Design review of a nanobody against a Halapricum BsuPI domain protein

The starting design was a 121-residue nanobody, modelled with its CDR3 loop lying across strands and loops of an intracellular proteinase inhibitor BsuPI domain-containing protein from Halapricum.

Target sequence: MATRRSRDMTLDCTLSVEQADGELSITLTATNTGSEPVELTFSDGQTIEAVAEHGSQEIWRYSEGRMFTQALRTERLAPDERLVESVTWSQPPAGGYDVRAWLCANGVDCGATAAVSP

Starting design: QVQLVESGGGLVQAGGSLRLSCTASGYPFSIAAMAWYRQAPGKERELVAAITSSGITNYADSVKGRFTISRDNTKNTVSLQMDSLKPEDTAVYYCNAAYDLPELFKRLDFWGQGTQVTVSS

Modelled complex:
Amino acid sequence: MATRRSRDMTLDCTLSVEQADGELSITLTATNTGSEPVELTFSDGQTIEAVAEHGSQEIWRYSEGRMFTQALRTERLAPDERLVESVTWSQPPAGGYDVRAWLCANGVDCGATAAVSP
Amino acid sequence: QVQLVESGGGLVQAGGSLRLSCTASGYPFSIAAMAWYRQAPGKERELVAAITSSGITNYADSVKGRFTISRDNTKNTVSLQMDSLKPEDTAVYYCNAAYDLPELFKRLDFWGQGTQVTVSS
């Protein structure tokens, strides 16, 4: 019974990966499929995280070596609104990988995986 | 269950020093990024200082050279040494922890209840 959850607040996350020019473009789309606005709180400028795994080993992480704006911020998604964020994996080694990506919003379960073979 | 407990706040005269401490429990401390934020009355909560799980630090411009963040993974504590305090530093200071659960597609972000710092002129 969903009467105590945020009342029709539902996030649906999908992941797409496109390869072009020696890069993988990893796009996470979060859609508010509920009937109420959703507020997403982020502790810094990082909106999504993405990792690539070979077998069970993490071999790449988007945030590694990057700096983000260190400001608390809130994003509001009205019903049917989407938050779309892309990151790139430059010159990925050839091979089979699982890419995972998720929202960096506090406490929110929204992410997906995709198999890729660059 | 995650708990973040701040201590070390108080009243101090301008030019003085305070050391804030945050003791953490209920999560793998060594994998989390830790930070101090502050919020003055009528203003938005703002970052003061952050330290990554590997020890890389970052500071707001307004506190660089005066504040030092550090962590002790053996005591599960993060500290903020605040020197050369100014009335503008008056705020509630909050401890923050963040870490990822990739298998659950989520980032967890936890806050303490805050400790008051008041700097009198």

Residues are numbered sequentially along each chain, without an antibody numbering scheme. Structures and outcomes alike come from computational prediction, and none has been confirmed by experiment.

In CDR3, F105 lay against target R100, G111, A112 and T113, while K106 paired with target D109 and R107 reached target Q46 and E49. The backbones of F105 and R107 were hydrogen bonded to those of target C110 and G107, respectively. Binder D100 and P102 rested on target W102, with D100 also forming a salt bridge to target R61, and the binder's own D109 bonded to target S43 and N106. Outside CDR3, binder N58 met target M67, and framework residues Y37, R45, L47 and W111 covered target S43, Q70 and L72.

The first candidate, K106F, produced far looser predicted binding than the starting design. The lysine had lain against target V108 and formed a salt bridge with target D109. With phenylalanine the binder could not be placed reliably, so the cause is uncertain, although a rigid aromatic ring may fit this loop poorly.

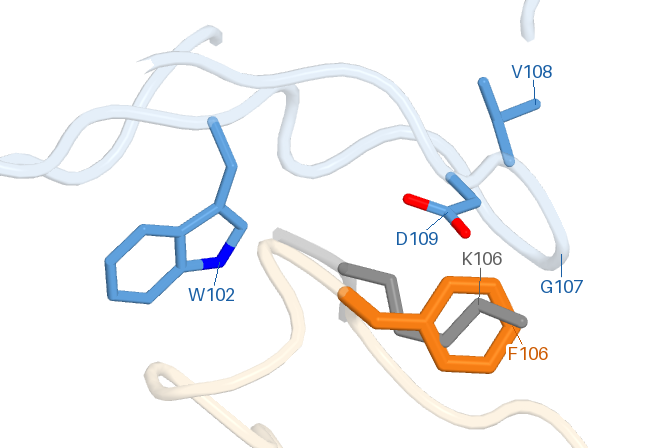
K106F is shown beside target W102, G107, V108 and D109, with the old side chain gray, the new one orange and target residues blue. In every panel, a dashed line is a polar contact in that particular model; the discussion ignores those that don't recur across predictions.

F105L, when placed in the starting design, shifted predicted binding unfavorably. The phenylalanine had spread over the target strands at R100 and G111 to T113, and the leucine variant yielded no dependable binding mode. A flat ring probably covers the small glycine and alanine there better than a branched side chain does.

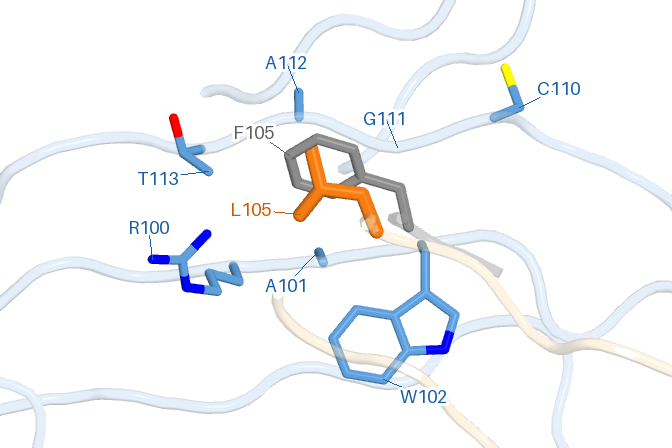
F105L is shown with target R100, W102 and C110 to T113.

The A50Q/F105W/K106H/R107Q variant was assessed against the starting design, and its predicted binding was judged far worse. A50 in CDR2 had only grazed target Q70, but the CDR3 residues had supplied strand packing and salt bridges to target D109 and E49. The modelled complex was unreliable, and no single mutation could be blamed.

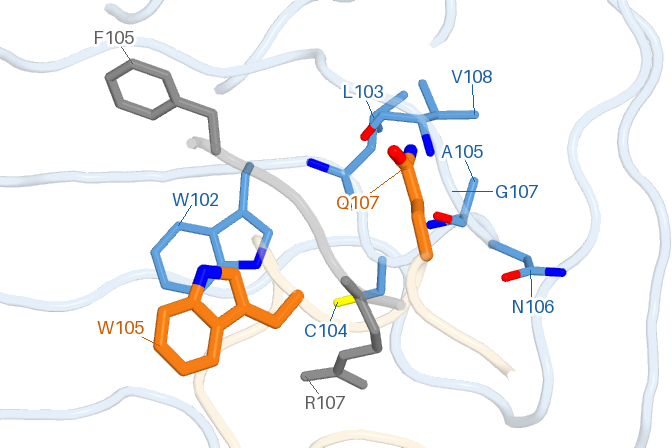
F105W and R107Q are shown near target W102 to V108, with the variant laid onto the earlier design's pose.

The T52K form of the binder was predicted to grip the target more tightly than the starting design. Threonine at this CDR2 position had made no lasting contact, whereas lysine donated a hydrogen bond to the backbone of target S63. Its greater length probably brought that loop within reach. T52K was carried forward as the best design so far.

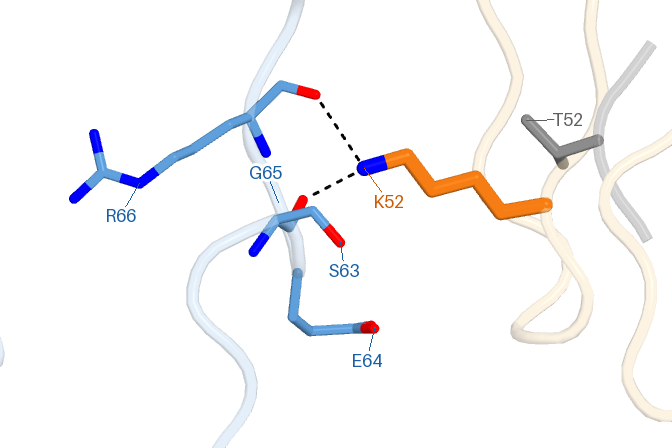
T52K is shown beside target S63, E64, G65 and R66.

A98K/L104V/K106L/D109I, when compared with the best design so far, produced tighter predicted binding. In CDR3, K98 formed a salt bridge with target D44, where alanine had had no stable partner. V104 remained peripheral, L106 lay on target G107 and V108 instead of D109, and I109 traded a hydrogen bond to target S43 for packing while keeping the backbone hydrogen bond with target N106.

Elsewhere, binder L47 and I56 gained contact with target M67 and E64, respectively, while hydrogen bonds from binder K52 to target S63 and from binder D100 to target W102 were lost. The new charge pair was a plausible contributor, but this candidate did not isolate it. All four mutations were carried forward.

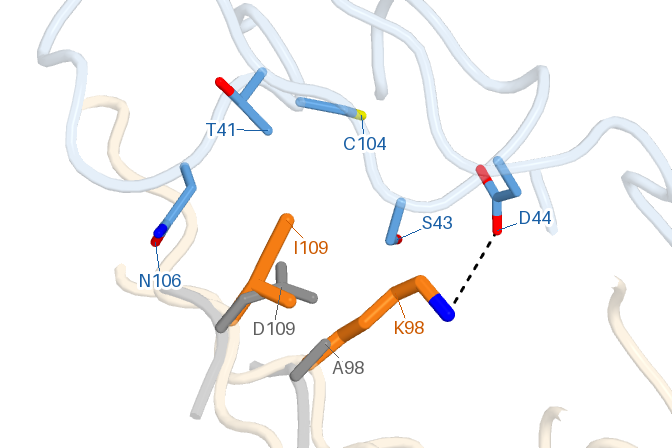
D109I and A98K are shown with target T41, S43, D44, C104 and N106.

K52S/V104L/L106G/I109D, when placed in the best design so far, shifted predicted binding sharply for the worse. By then K52 had been bonding to the backbone of target R66, L106 covering target G107 and V108, and I109 resting on target S43 and N106. No trustworthy complex emerged for the variant. Shorter side chains at 52 and 106, and the flexibility of glycine, may have contributed, but the effects could not be separated.

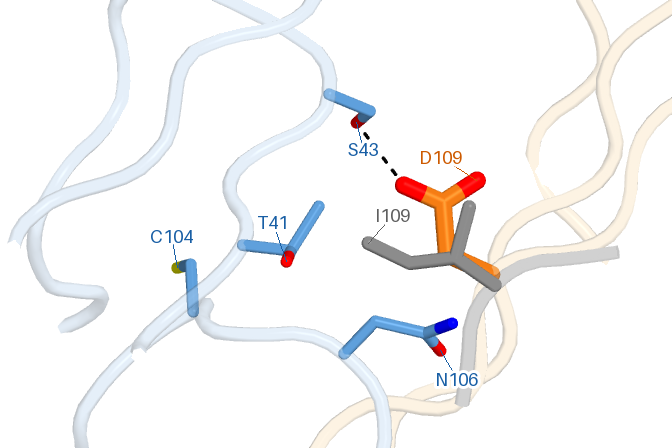
I109D is shown with target T41, S43, C104 and N106.

The K98D/D100G/F105Y/L106R variant was weighed against the best design so far, and its predicted binding was judged worse. D98 lost the salt bridge to target D44, and G100 had only a backbone hydrogen bond to target R61 in place of a charge pair. Y105 stayed on the strands and bonded to target T113, while R106 lay against target G107 and D109.

Binder R107 also shifted, pairing with target D44 and giving up its bonds to target Q46 and G107. The losses apparently outweighed the gains, and the merit of tyrosine alone remained unknown.

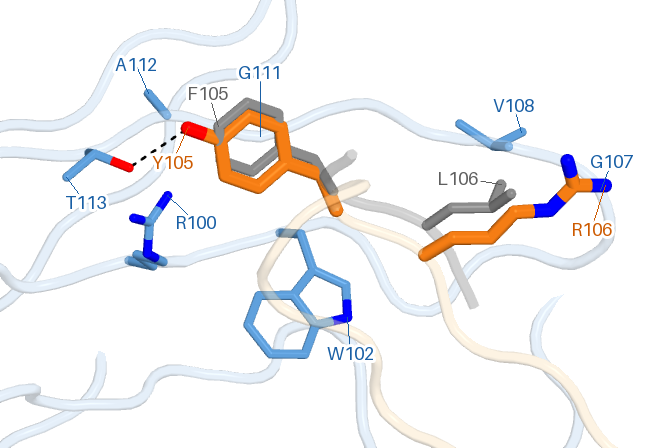
F105Y and L106R are shown with target R100, W102, G107, V108 and G111 to T113.

The I109E form of the binder was predicted to grip far less tightly than the best design so far. Isoleucine had fitted against target S43 and N106, and with glutamate the binder found no convincing position. Aspartate had been accommodated here in the starting design, so the extra length of the charged side chain may have mattered more than charge alone.

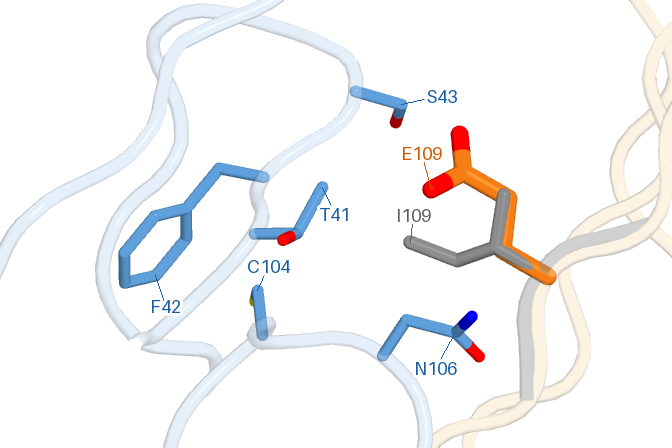
I109E is shown near target T41, F42, S43 and N106, with the variant laid onto the earlier design's pose.

R107N, when compared with the best design so far, produced much looser predicted binding. Arginine had stretched along target C104 to hydrogen bond with target Q46, while its backbone paired with target G107. The variant's placement was uncertain, but asparagine is probably too short to span the same distance, and it lacks a positive charge to complement nearby target E49.

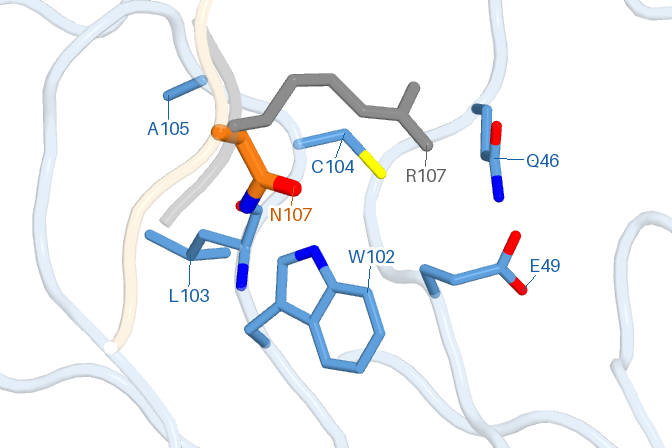
R107N is shown near target Q46, E49 and W102 to A105, with the variant laid onto the earlier design's pose.

I109T, when placed in the best design so far, shifted predicted binding favorably. Threonine kept the packing against target S43 and N106 and the backbone hydrogen bond with N106, and binder Y37 gained contact with target A71. The unchanged local contacts did not explain the gain, though a small, neutral side chain that is branched like isoleucine but bears a hydroxyl may suit these polar neighbors. I109T was carried forward.

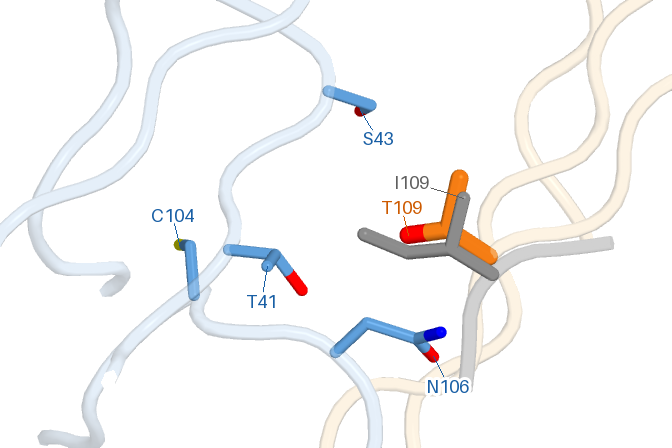
I109T is shown with target T41, S43, C104 and N106.

The V104L variant was assessed against this updated design, and its predicted binding was judged about equivalent. Valine had only brushed target R4 and D109, and leucine likewise skimmed D109. This CDR3 position seemed too peripheral for an extra carbon to matter, and valine was retained.

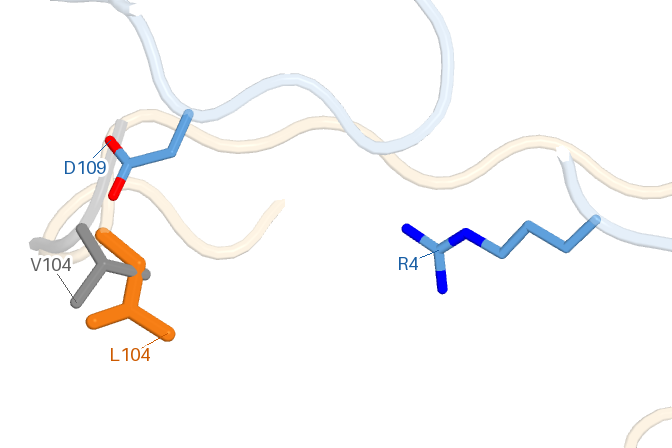
V104L is shown beside target R4 and D109.

The Y59V form of the binder was predicted to grip about as tightly as the best design so far. Both side chains at this CDR2 position made only glancing contact with target M67, suggesting that the ring added little to the interface. Tyrosine stayed.

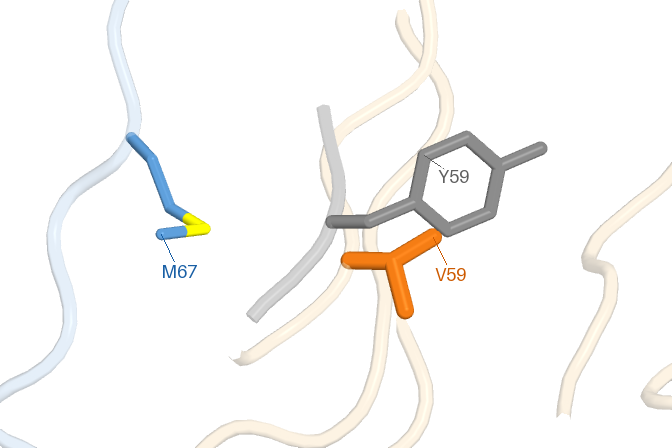
Y59V is shown beside target M67.

F105L, now compared with the best design so far, produced looser predicted binding. Phenylalanine had occupied a surface formed by target R4, R100, W102 and C110 to A112. The variant was modelled in a different pose, with L105 against target D80 and E81 and its backbone bonded to target R82. The move suggested that leucine could not hold CDR3 at its original site.

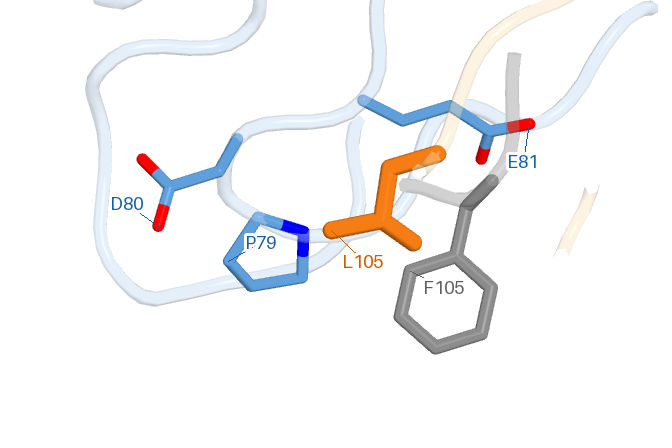
F105L is shown near target P79, D80 and E81, with the old binder laid onto the new pose.

R107G, when placed in the best design so far, caused a large unfavorable shift in predicted binding. It removed the side chain that had bonded to target Q46, paired with E49 and lain along C104, and the complex was no longer well defined. Those interactions appeared to be worth much more than any relief from placing a positive charge near target R61.

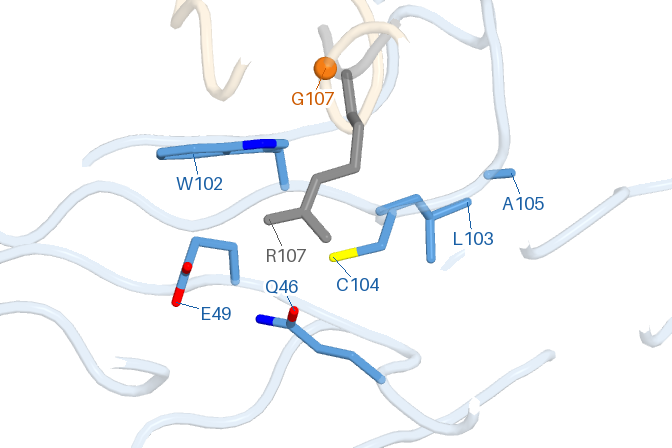
R107G is shown near target Q46, E49 and W102 to A105, with the variant laid onto the earlier design's pose.

The S54D/I56T/F105L/R107K variant was weighed against the best design so far, and its predicted binding was judged far worse. Both CDR2 positions lost their contact with target E64, and the binder adopted a different pose. L105 moved to target D80 and E81, while K107 formed a salt bridge with target E81 and backbone bonds with target R82 and V84. New contacts thus did not imply a better interface. Since F105L alone had caused a similar move, this was no clean test of lysine at 107.

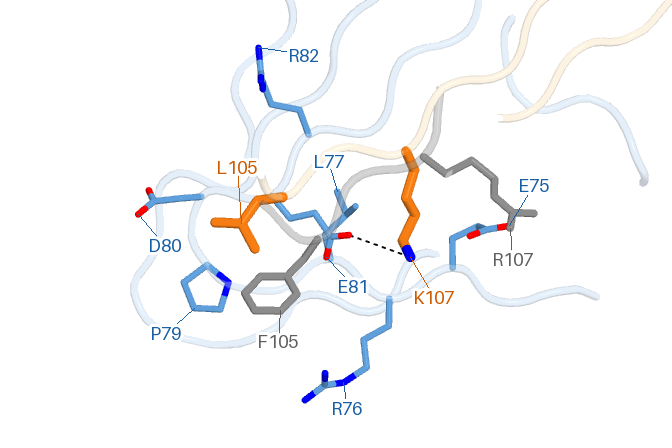
F105L and R107K are shown near target L77 and P79 to R82, with the old binder laid onto the new pose.

The F105T form of the binder was predicted to grip far less tightly than the best design so far, and it settled into no clear orientation. Small, polar threonine presumably could not cover the surface that the ring had spanned between target R100, W102 and G111. Together with the leucine results, this pointed to a need for a broad hydrophobic face.

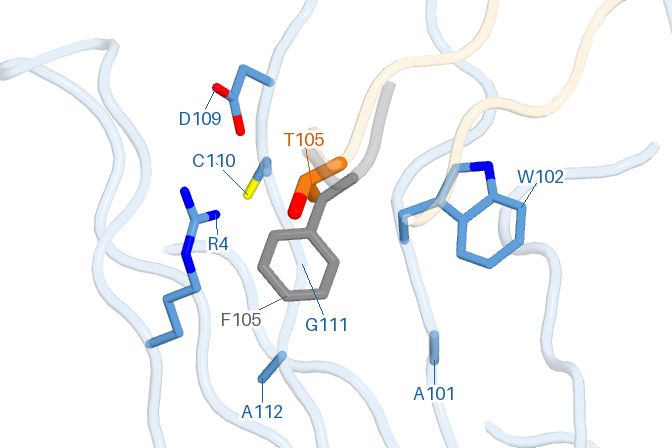
F105T is shown near target R4, W102 and D109 to A112, with the variant laid onto the earlier design's pose.

K98W, when compared with the best design so far, produced much looser predicted binding. The salt bridge to target D44 disappeared, and tryptophan found no lasting partner. Binder Y37, L47 and S54 lost contacts with target A71, M67 and E64, respectively, although new hydrogen bonds formed to target S43 and W102. This single mutation supported a role for the charge pair, but the bulk of tryptophan may also have disturbed the fit.

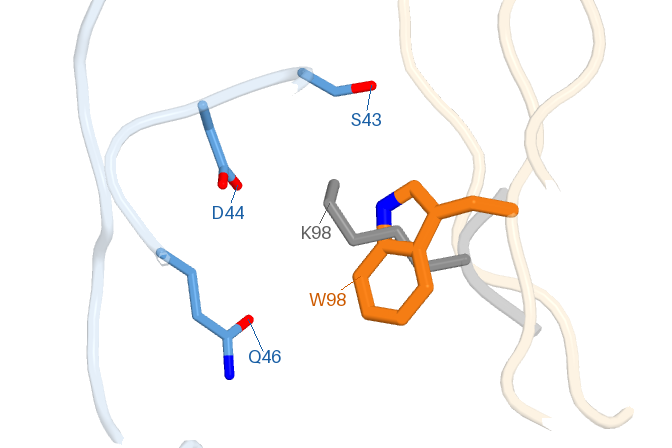
K98W is shown with target S43, D44 and Q46.

L108F, when placed in the best design so far, shifted predicted binding strongly for the worse. This CDR3 leucine had made only light contact with target N106 and G107. Phenylalanine lay more fully against G107, but binder Y37 left target A71, and binder K52 and S54 lost their hydrogen bonds to target R66 and E64. The larger ring may have gained local contact at the expense of how the whole binder sat.

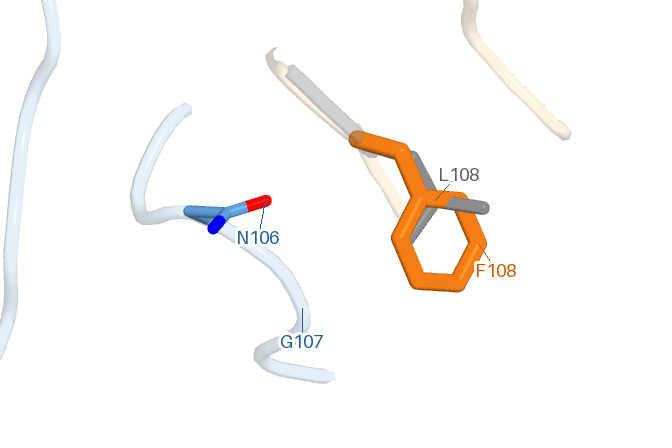
L108F is shown beside target N106 and G107.

The Y59H variant was assessed against the best design so far, and its predicted binding was judged about the same. Histidine, like tyrosine, scarcely reached target M67, consistent with a tolerant position at the rim of the interface. The mutation was not kept.

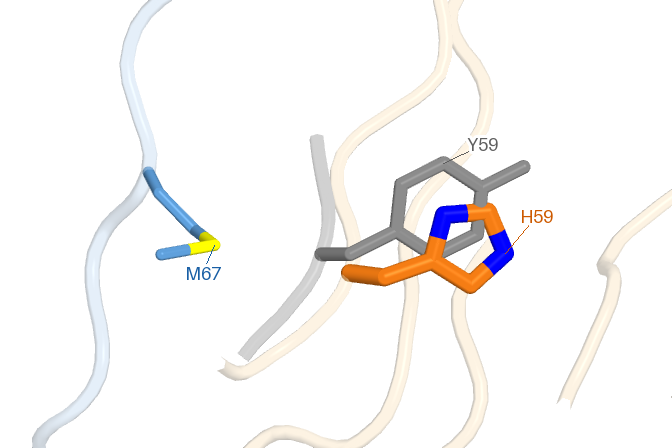
Y59H is shown beside target M67.

The best design overall carried T52K/A98K/L104V/K106L/D109T relative to the start. Its predicted binding was far better than that of the starting design, although its interface was modelled with only moderate confidence.

Final design: QVQLVESGGGLVQAGGSLRLSCTASGYPFSIAAMAWYRQAPGKERELVAAIKSSGITNYADSVKGRFTISRDNTKNTVSLQMDSLKPEDTAVYYCNAKYDLPEVFLRLTFWGQGTQVTVSS

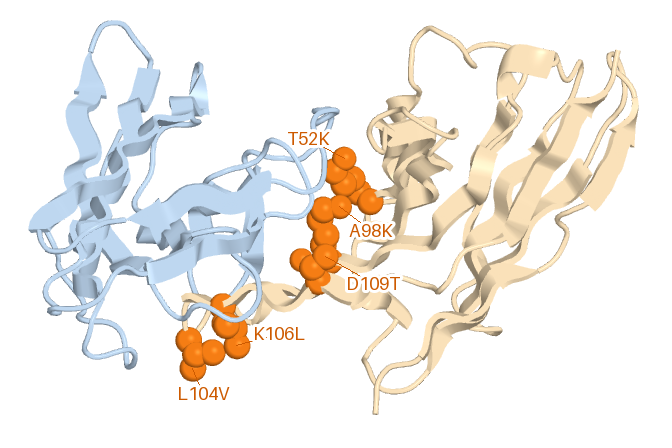
The final complex is shown with the target pale blue, the binder pale orange and the side chains that differ from the start as orange spheres.

The predictions favored an interface carried by CDR3. Binder position 105 did best with phenylalanine spread over the target strands around W102 and G111, and position 107 with arginine reaching target Q46 and E49, each also pairing its backbone with the target's. Lysine at 98 complemented target D44, and compact, neutral threonine at 109 suited target S43 and N106. Leucine at 106 fitted along target G107 to D109, although its contribution was never isolated. Its presence showed that the original salt bridge there was dispensable in the improved design.

Beyond CDR3, the predictions favored a long hydrogen bond donor, lysine, at binder position 52 to reach the backbone of the target's S63 to R66 loop. Binder S54, I56 and N58 lay along target E64 to M67, and the framework rested on target residues from M67 to L72. Binder positions 59 and 104 tolerated the replacements tried, with no predicted gain.

The predictions argued against shrinking binder positions 105 or 107, placing tryptophan at 98 or phenylalanine at 106 or 108, and putting glutamate at 109. They also disfavored variants that gained contacts in one place while giving up the CDR2 hydrogen bonds or moving CDR3 toward target D80 to R82.